Fitting a helical minibinder to a head-tail adaptor protein

How can a small helical protein cover a surface where hydrophobic side chains lie beside charged ones? This site on a head-tail adaptor protein from Mycobacteriales mixes leucines, valines and prolines with arginines and histidines, spread over strands and loops. Burying the nonpolar groups is generally favorable, while polar groups pulled out of water need new partners.

The target sequence: MPRLLLRDSVTLKIGGGRDENDDPIPTQNVPVRAAVIPISGTEQAQRGRSTSLTTYRLVVADARIEQVTTVIWRTKTYTLEGLPMPYRVGGRHHHYEVLMSLGQG

The starting binder, 67 residues long: MSKEERHYFNLDLEILELAVRDGDEEIIQEYKELLEELKEMPDSELARAMYEVFSAIVEEYERRKNQ

Here is the predicted structure of the unmutated complex.
């Protein structure tokens, strides 16, 4: 089965927060291959977006995408919108897709 | 083609078109390698569609680059 050719790189910020003793858990910055695809204006309108904020479809193969709510792409921090959706091809897991936007959230 | 295969095809097409738009030579080279792999894969609607459409895009990109 052919794999997606992921032309981009994003950084997953894994960890953070505090453990049971209220001690900080270090954040790990994990670079992964990705595809970052601009979402069309029509698709933005269908999703109820009325701003000029750029929203992207983030595509990754790495399952650690399920562990984060933010990623870094091209020096900017993006917030994931919802949970990454797993996709299958030929009955096998293939990749995840999730929207991400540059916002103060 | 299944709905899942059509989604994959369209996604991969978008990635290739972005690479061509940006002149991403590393990704274009990876697509050339993918096209060679597709020749060796079992015949399927997905594999045929990928080969036909993606090879045309890569060939046009290379033609324009080599003016």
């Amino acid at each position: 089965m052919p794999r997606l050719l992921l032309r981009d790189s994003v950084t997953l910020k894994i960890g953070g927060g505090r453990d049971e003793n209220d001690d900080p858990i270090p954040t790990q910055n994990v670079p992964v291959r990705a595809a970052v695809i601009p979402i069309s204006g029509t698709e933005q309108a269908q999703r109820g977006r009325s701003t000029s904020l750029t929203t992207y479809r983030l595509v990754v193969a790495d399952a650690r995408i399920e562990q984060v709510t933010t990623v870094i792409w091209r020096t900017k921090t993006y917030t994931l919108e919802g949970l990454p959706m797993p996709y299958r091809v030929g009955g096998r897991h293939h990749h995840y897709e999730v929207l991400m936007s540059l916002g103060q959230g | 083609m299944s709905k899942e295969e059509r989604h994959y095809f369209n996604l991969d097409l978008e990635i290739l078109e972005l690479a061509v738009r940006d002149g991403d030579e590393e990704i274009i080279q990876e697509y050339k390698e993918l096209l060679e792999e597709l020749k060796e894969m079992p015949d399927s609607e997905l594999a045929r569609a990928m080969y036909e459409v993606f090879s045309a895009i890569v060939e046009e990109y290379e033609r324009r680059k080599n003016q």

The binder's first helix lies across the target's strands, and its second helix meets the target's N-terminal loop. Every binding verdict here rests on scoring the interface of a predicted structure, with nothing measured. Each mutant is made from, and compared with, the best design so far, called the template.

What does L11->R in the binder's first helix do?

Prediction: Computed binding goes down. Binder L11 rests against target L4, V59 and H95, whereas the arginine mutant cannot be placed reliably on the target. This largely nonpolar patch probably accommodates a charge poorly.

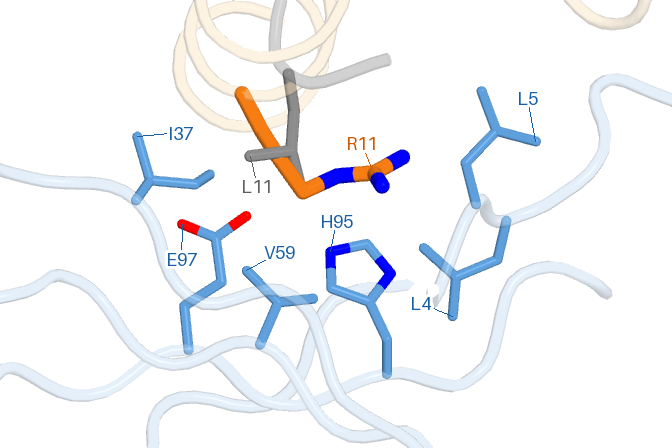
L11->R near target L4, L5, I37, V59, H95 and E97, with the old side chain gray, the new one orange and target residues blue. These views use one predicted model apiece and draw its polar contacts as dashes; the text follows the consensus of the predictions, so the two can differ.

How does D22->Y in the first helix fare together with L46->W in the third?

Prediction: The mutant scores below the template, and its placement is uncertain. Tyrosine cannot keep the salt bridge from binder D22 to target R7, while binder L46 has no persistent contact to lose. The missing charge is a plausible cause, though the two changes are not separated.

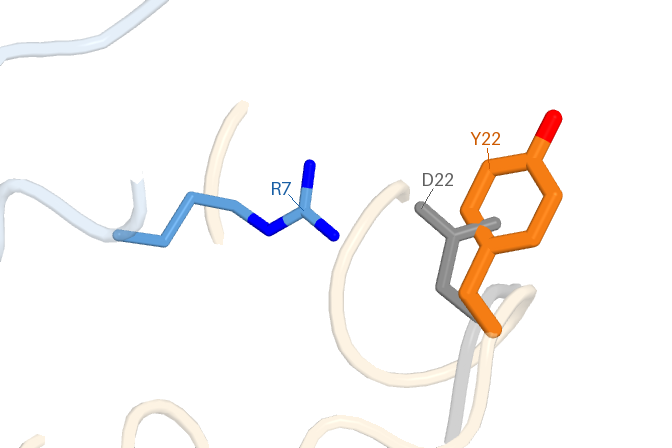
D22->Y beside target R7, with the mutant laid onto the template's pose.

What follows from L34->H in the second helix?

Prediction: Predicted affinity rises, and this mutant becomes the template. Leucine leans on target L5; histidine instead meets target P2 and hydrogen-bonds to the backbone of R3. A compact polar ring seems to suit the exposed backbone of this loop.

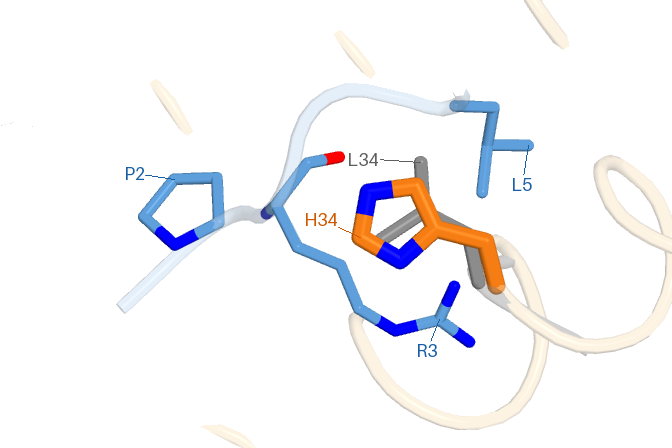
L34->H with target P2, R3 and L5.

What happens with E4->D, early in the first helix?

Prediction: Computed binding goes down. Glutamate lies against target R88, which the shorter aspartate only grazes. Reach appears to matter here, and a new salt bridge between binder E14 and target R57 does not rescue the mutant.

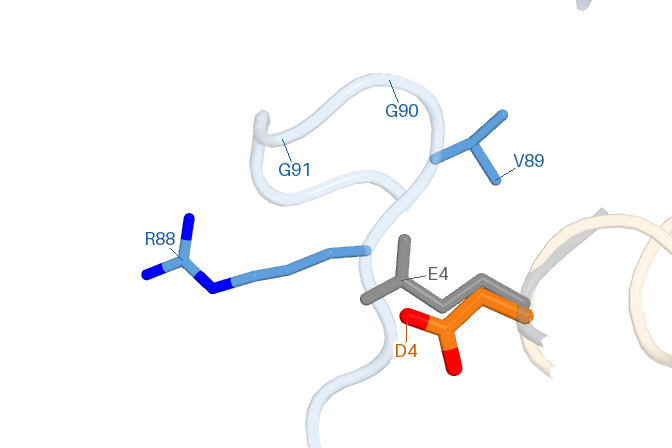
E4->D near target R88, V89, G90 and G91.

What is the effect of pairing Y8->L with E17->L, both in the first helix?

Prediction: Computed binding goes up, and both changes carry forward. Binder L8 keeps tyrosine's contacts with target L4, V89 and H94, giving up P2 and a hydrogen bond to the R3 backbone. Position 17 has no lasting contact either way. Binder L11, H34 and L38 gain contacts with target I37, R3 and P2, respectively. The smaller residue at 8 may let the helices settle, but neither change is tested alone.

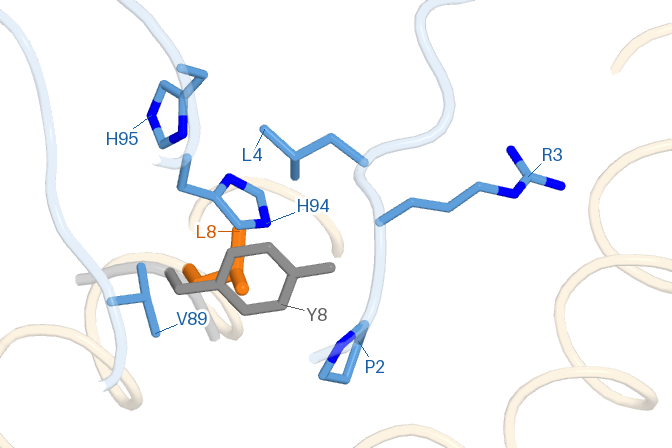
Y8->L among target P2, R3, L4, V89, H94 and H95.

How does the binder respond to R6->K in the first helix?

Prediction: The mutant scores about level with the template, which keeps R6. Neither side chain steadily touches the target, and the charge is conserved, so the interface presumably sees little difference.

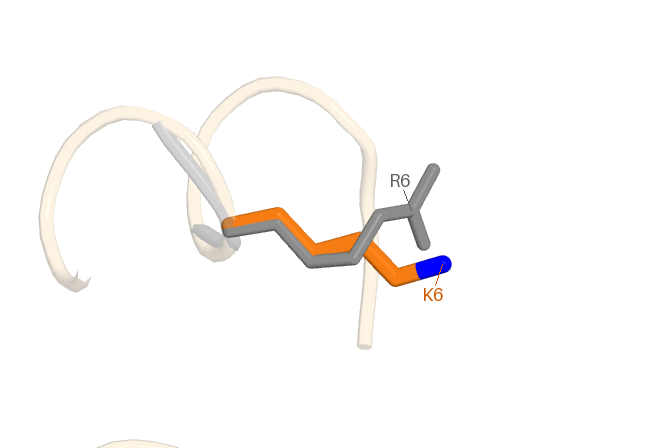
R6->K, with no target residue close enough to draw.

What comes of I27->S in the second helix?

Prediction: Predicted affinity rises sharply, giving a new template. Isoleucine contacts target R7, while serine touches both L5 and R7. Binder D12 gains a hydrogen bond to the target L5 backbone, and binder I15 and A19 now meet target L5 and R7, respectively. Some contacts go: binder H7 and L11 stop packing against target E97 and I37, and binder H34 loses its bond to the target R3 backbone. Removing bulk plausibly lets the target loop nestle between the helices.

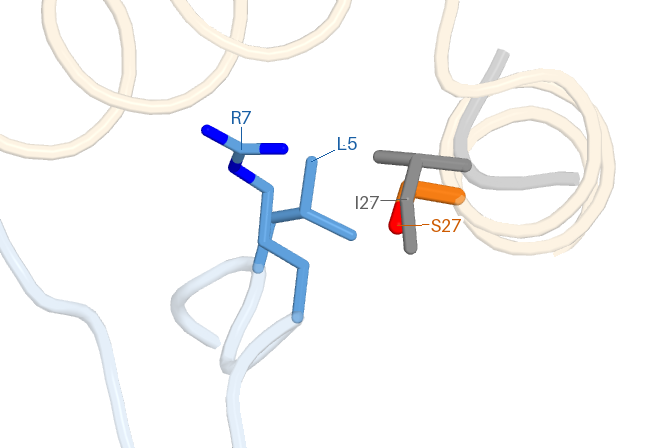
I27->S beside target L5 and R7.

Where does E37->Y, in the second helix, leave the design?

Prediction: Computed binding stays about the same, and E37 is retained. A salt bridge to target R3 gives way to packing and a backbone hydrogen bond with target M1. Binder H34 shifts from target L5 toward P2, and binder E30 and M41 lose contacts. The gains and losses seem to cancel.

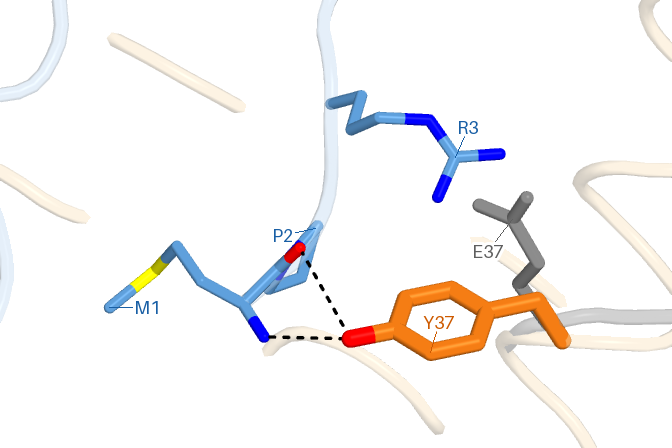
E37->Y with target M1, P2 and R3.

What about H34->Y in the second helix combined with E52->A in the third?

Prediction: This mutant scores far below the template. Like histidine, tyrosine touches target R3 and L5, though its hydrogen bond goes to the R3 backbone. Position 52 has no steady partner before or after. Binder I15 and S27 lose target L5, and binder A19 loses target R7. The larger ring may displace the loop, although a contribution from E52->A cannot be excluded.

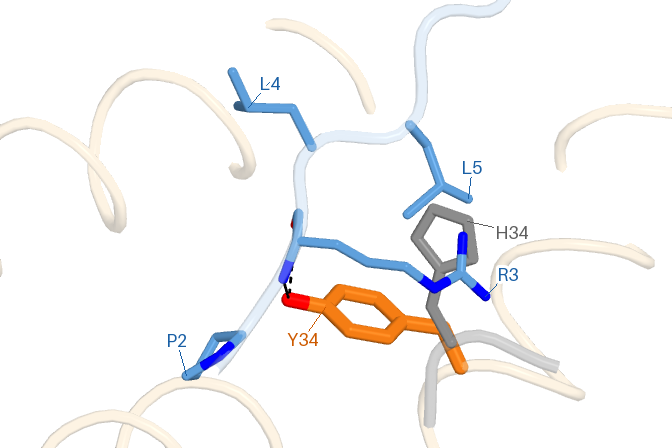
H34->Y alongside target P2, R3, L4 and L5.

How does L18->N in the first helix compare?

Prediction: Predicted affinity falls. Leucine covers target I37 and P38, whereas asparagine merely brushes them and R7. Binder S27 also loses target L5. A small polar amide is probably a poor cover for this hydrophobic stretch of strand.

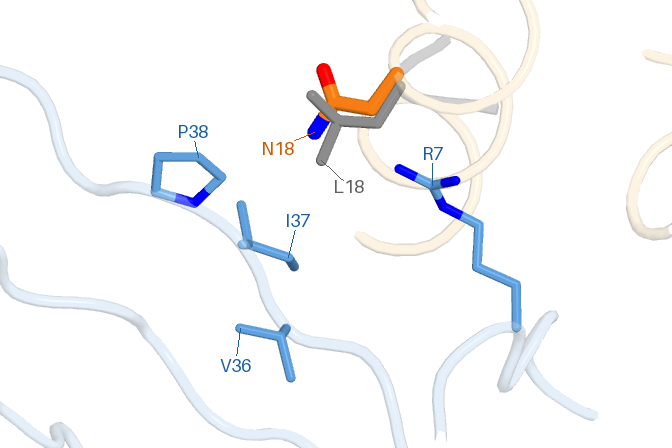
L18->N near target R7, V36, I37 and P38.

What does the single change H34->E do?

Prediction: Computed binding goes down. Glutamate forms a salt bridge with target R3 but lacks histidine's packing against R3 and L5. Binder D12, A19 and S27 lose contacts with the same loop, and binder R21 comes near the like-charged target R7. Charge pairing apparently cannot replace the fit of the histidine.

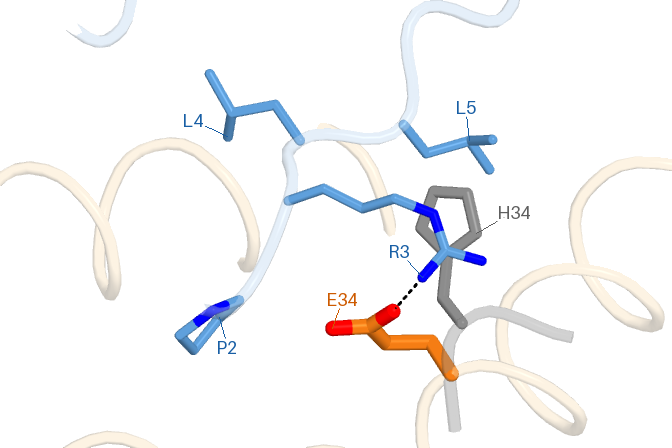
H34->E alongside target P2, R3, L4 and L5.

What results from L38->K in the second helix?

Prediction: Predicted affinity falls steeply. Leucine sits against target P2; lysine moves to M1, touching it and hydrogen-bonding to its backbone. Binder L8 and F9 pick up target P2, but binder E4, D12 and E30 lose their links to target R88, L5 and R33, respectively. A nonpolar contact from position 38 may help hold the whole binder in register.

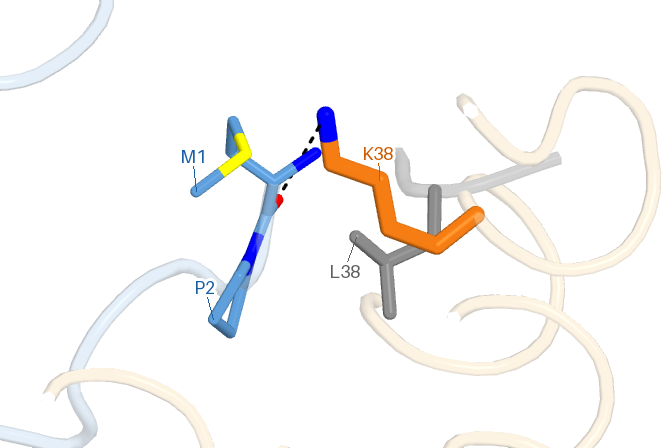
L38->K with target M1 and P2.

How do L8->I and D22->T, both in the first helix, act together?

Prediction: Computed binding goes down a long way. Isoleucine keeps target V89 and H94 but misses L4, and threonine abandons the salt bridge to target R7. Binder I15 and S27 also lose target L5, and binder L18 loses target I37. Both new residues are beta-branched, which helices tend to accommodate less readily than leucine, and either change could be responsible.

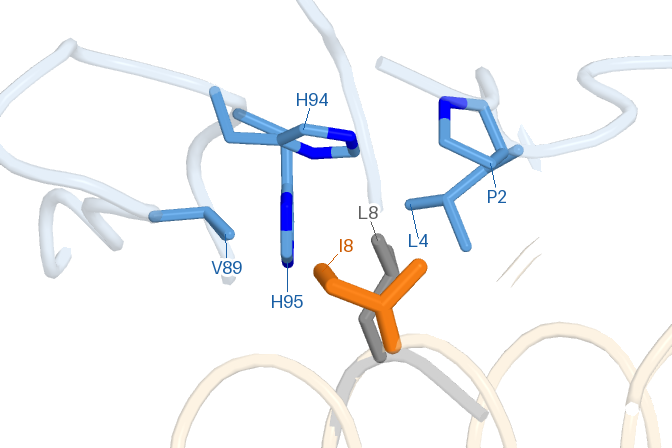
L8->I among target P2, L4, V89, H94 and H95.

What happens with I15->V, midway along the first helix?

Prediction: The mutant scores below the template. Isoleucine spans target L5, R7, A35 and I37, while valine reaches only R7 and I37. Other contacts rearrange, and binder E30 loses its salt bridge to target R33. Isoleucine's extra carbon seems to help fill the space between loop and strand.

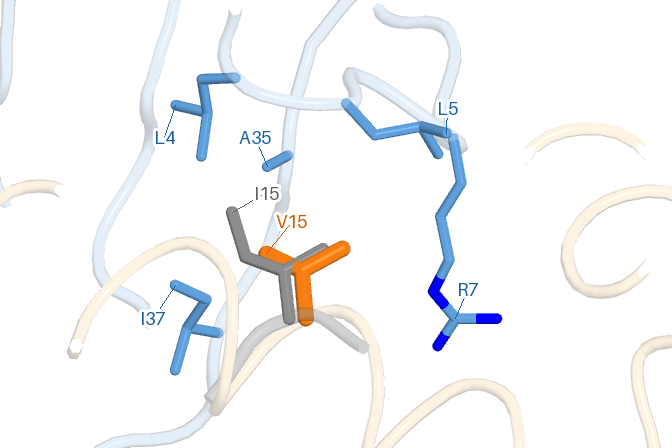
I15->V near target L4, L5, R7, A35 and I37.

What is the outcome of L11->H in the first helix?

Prediction: There is a large fall in predicted affinity. Histidine keeps leucine's contacts with target L4 and V59 but loses H95, and binder A19 and S27 lose target R7 and L5, respectively. As with arginine, the likely cost is polarity in a hydrophobic patch.

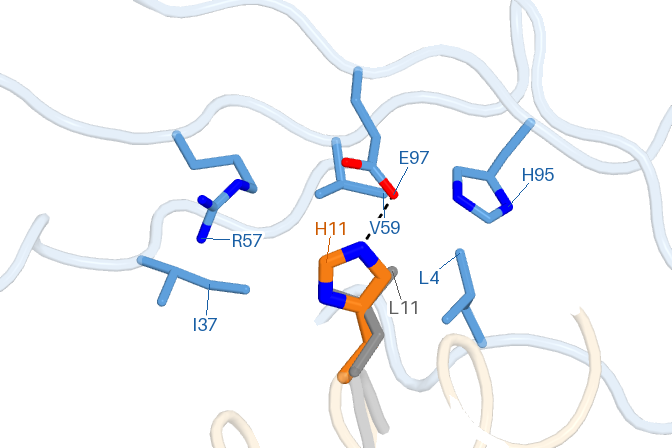
L11->H among target L4, I37, R57, V59, H95 and E97.

How does A19->E in the first helix turn out?

Prediction: It scores far below the template. Alanine fits against target R7, which glutamate hardly touches despite its opposite charge. Binder E26 gains a salt bridge to that arginine as binder D22 loses one, and binder D12 and I15 let go of target L5. There is probably too little room for the longer side chain.

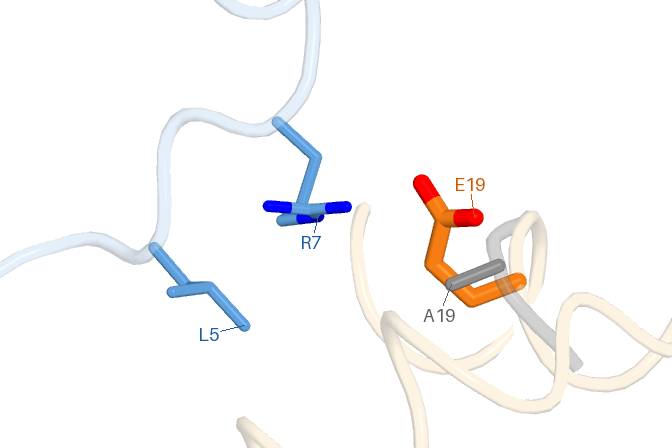
A19->E beside target L5 and R7.

The best design carries Y8->L, E17->L, I27->S and L34->H. It scores far above the starting binder, and its interface is predicted with confidence.

Its sequence: MSKEERHLFNLDLEILLLAVRDGDEESIQEYKEHLEELKEMPDSELARAMYEVFSAIVEEYERRKNQ

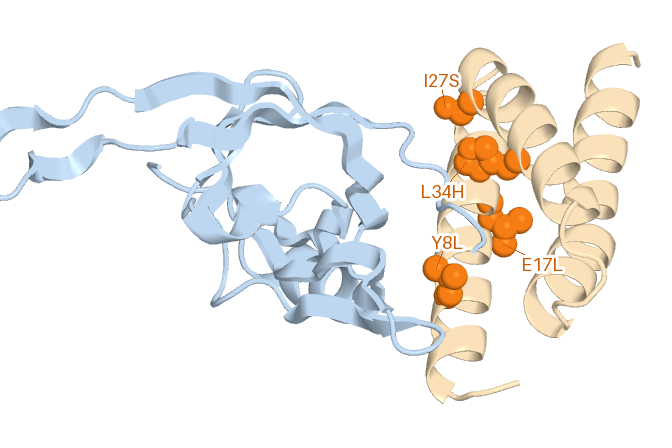
The whole final complex, with the target pale blue, the binder pale orange and side chains that differ from the start shown as orange spheres.

The predictions favor a hydrophobic stripe along the binder's first helix: L8 against target L4, V89 and H94; L11 against target L4, V59 and H95; I15 between the target's loop and strand; and L18 over target I37 and P38. Acidic residues suit the edges, where binder E4 reaches target R88 and binder D22 and D24 pair with target R7.

Along the target's N-terminal loop, they favor small residues at binder positions 19 and 27, histidine at 34 beside target R3 and L5, and leucine at 38 on target P2. Binder positions 6 and 37 tolerate the changes tried. The things to avoid are polar or charged side chains at binder positions 11, 18 and 38, shorter ones at 4 and 15, and bulk at 19 and 27. In these models, a new salt bridge or hydrogen bond is a poor trade when it loosens the fit around target L5 and R7.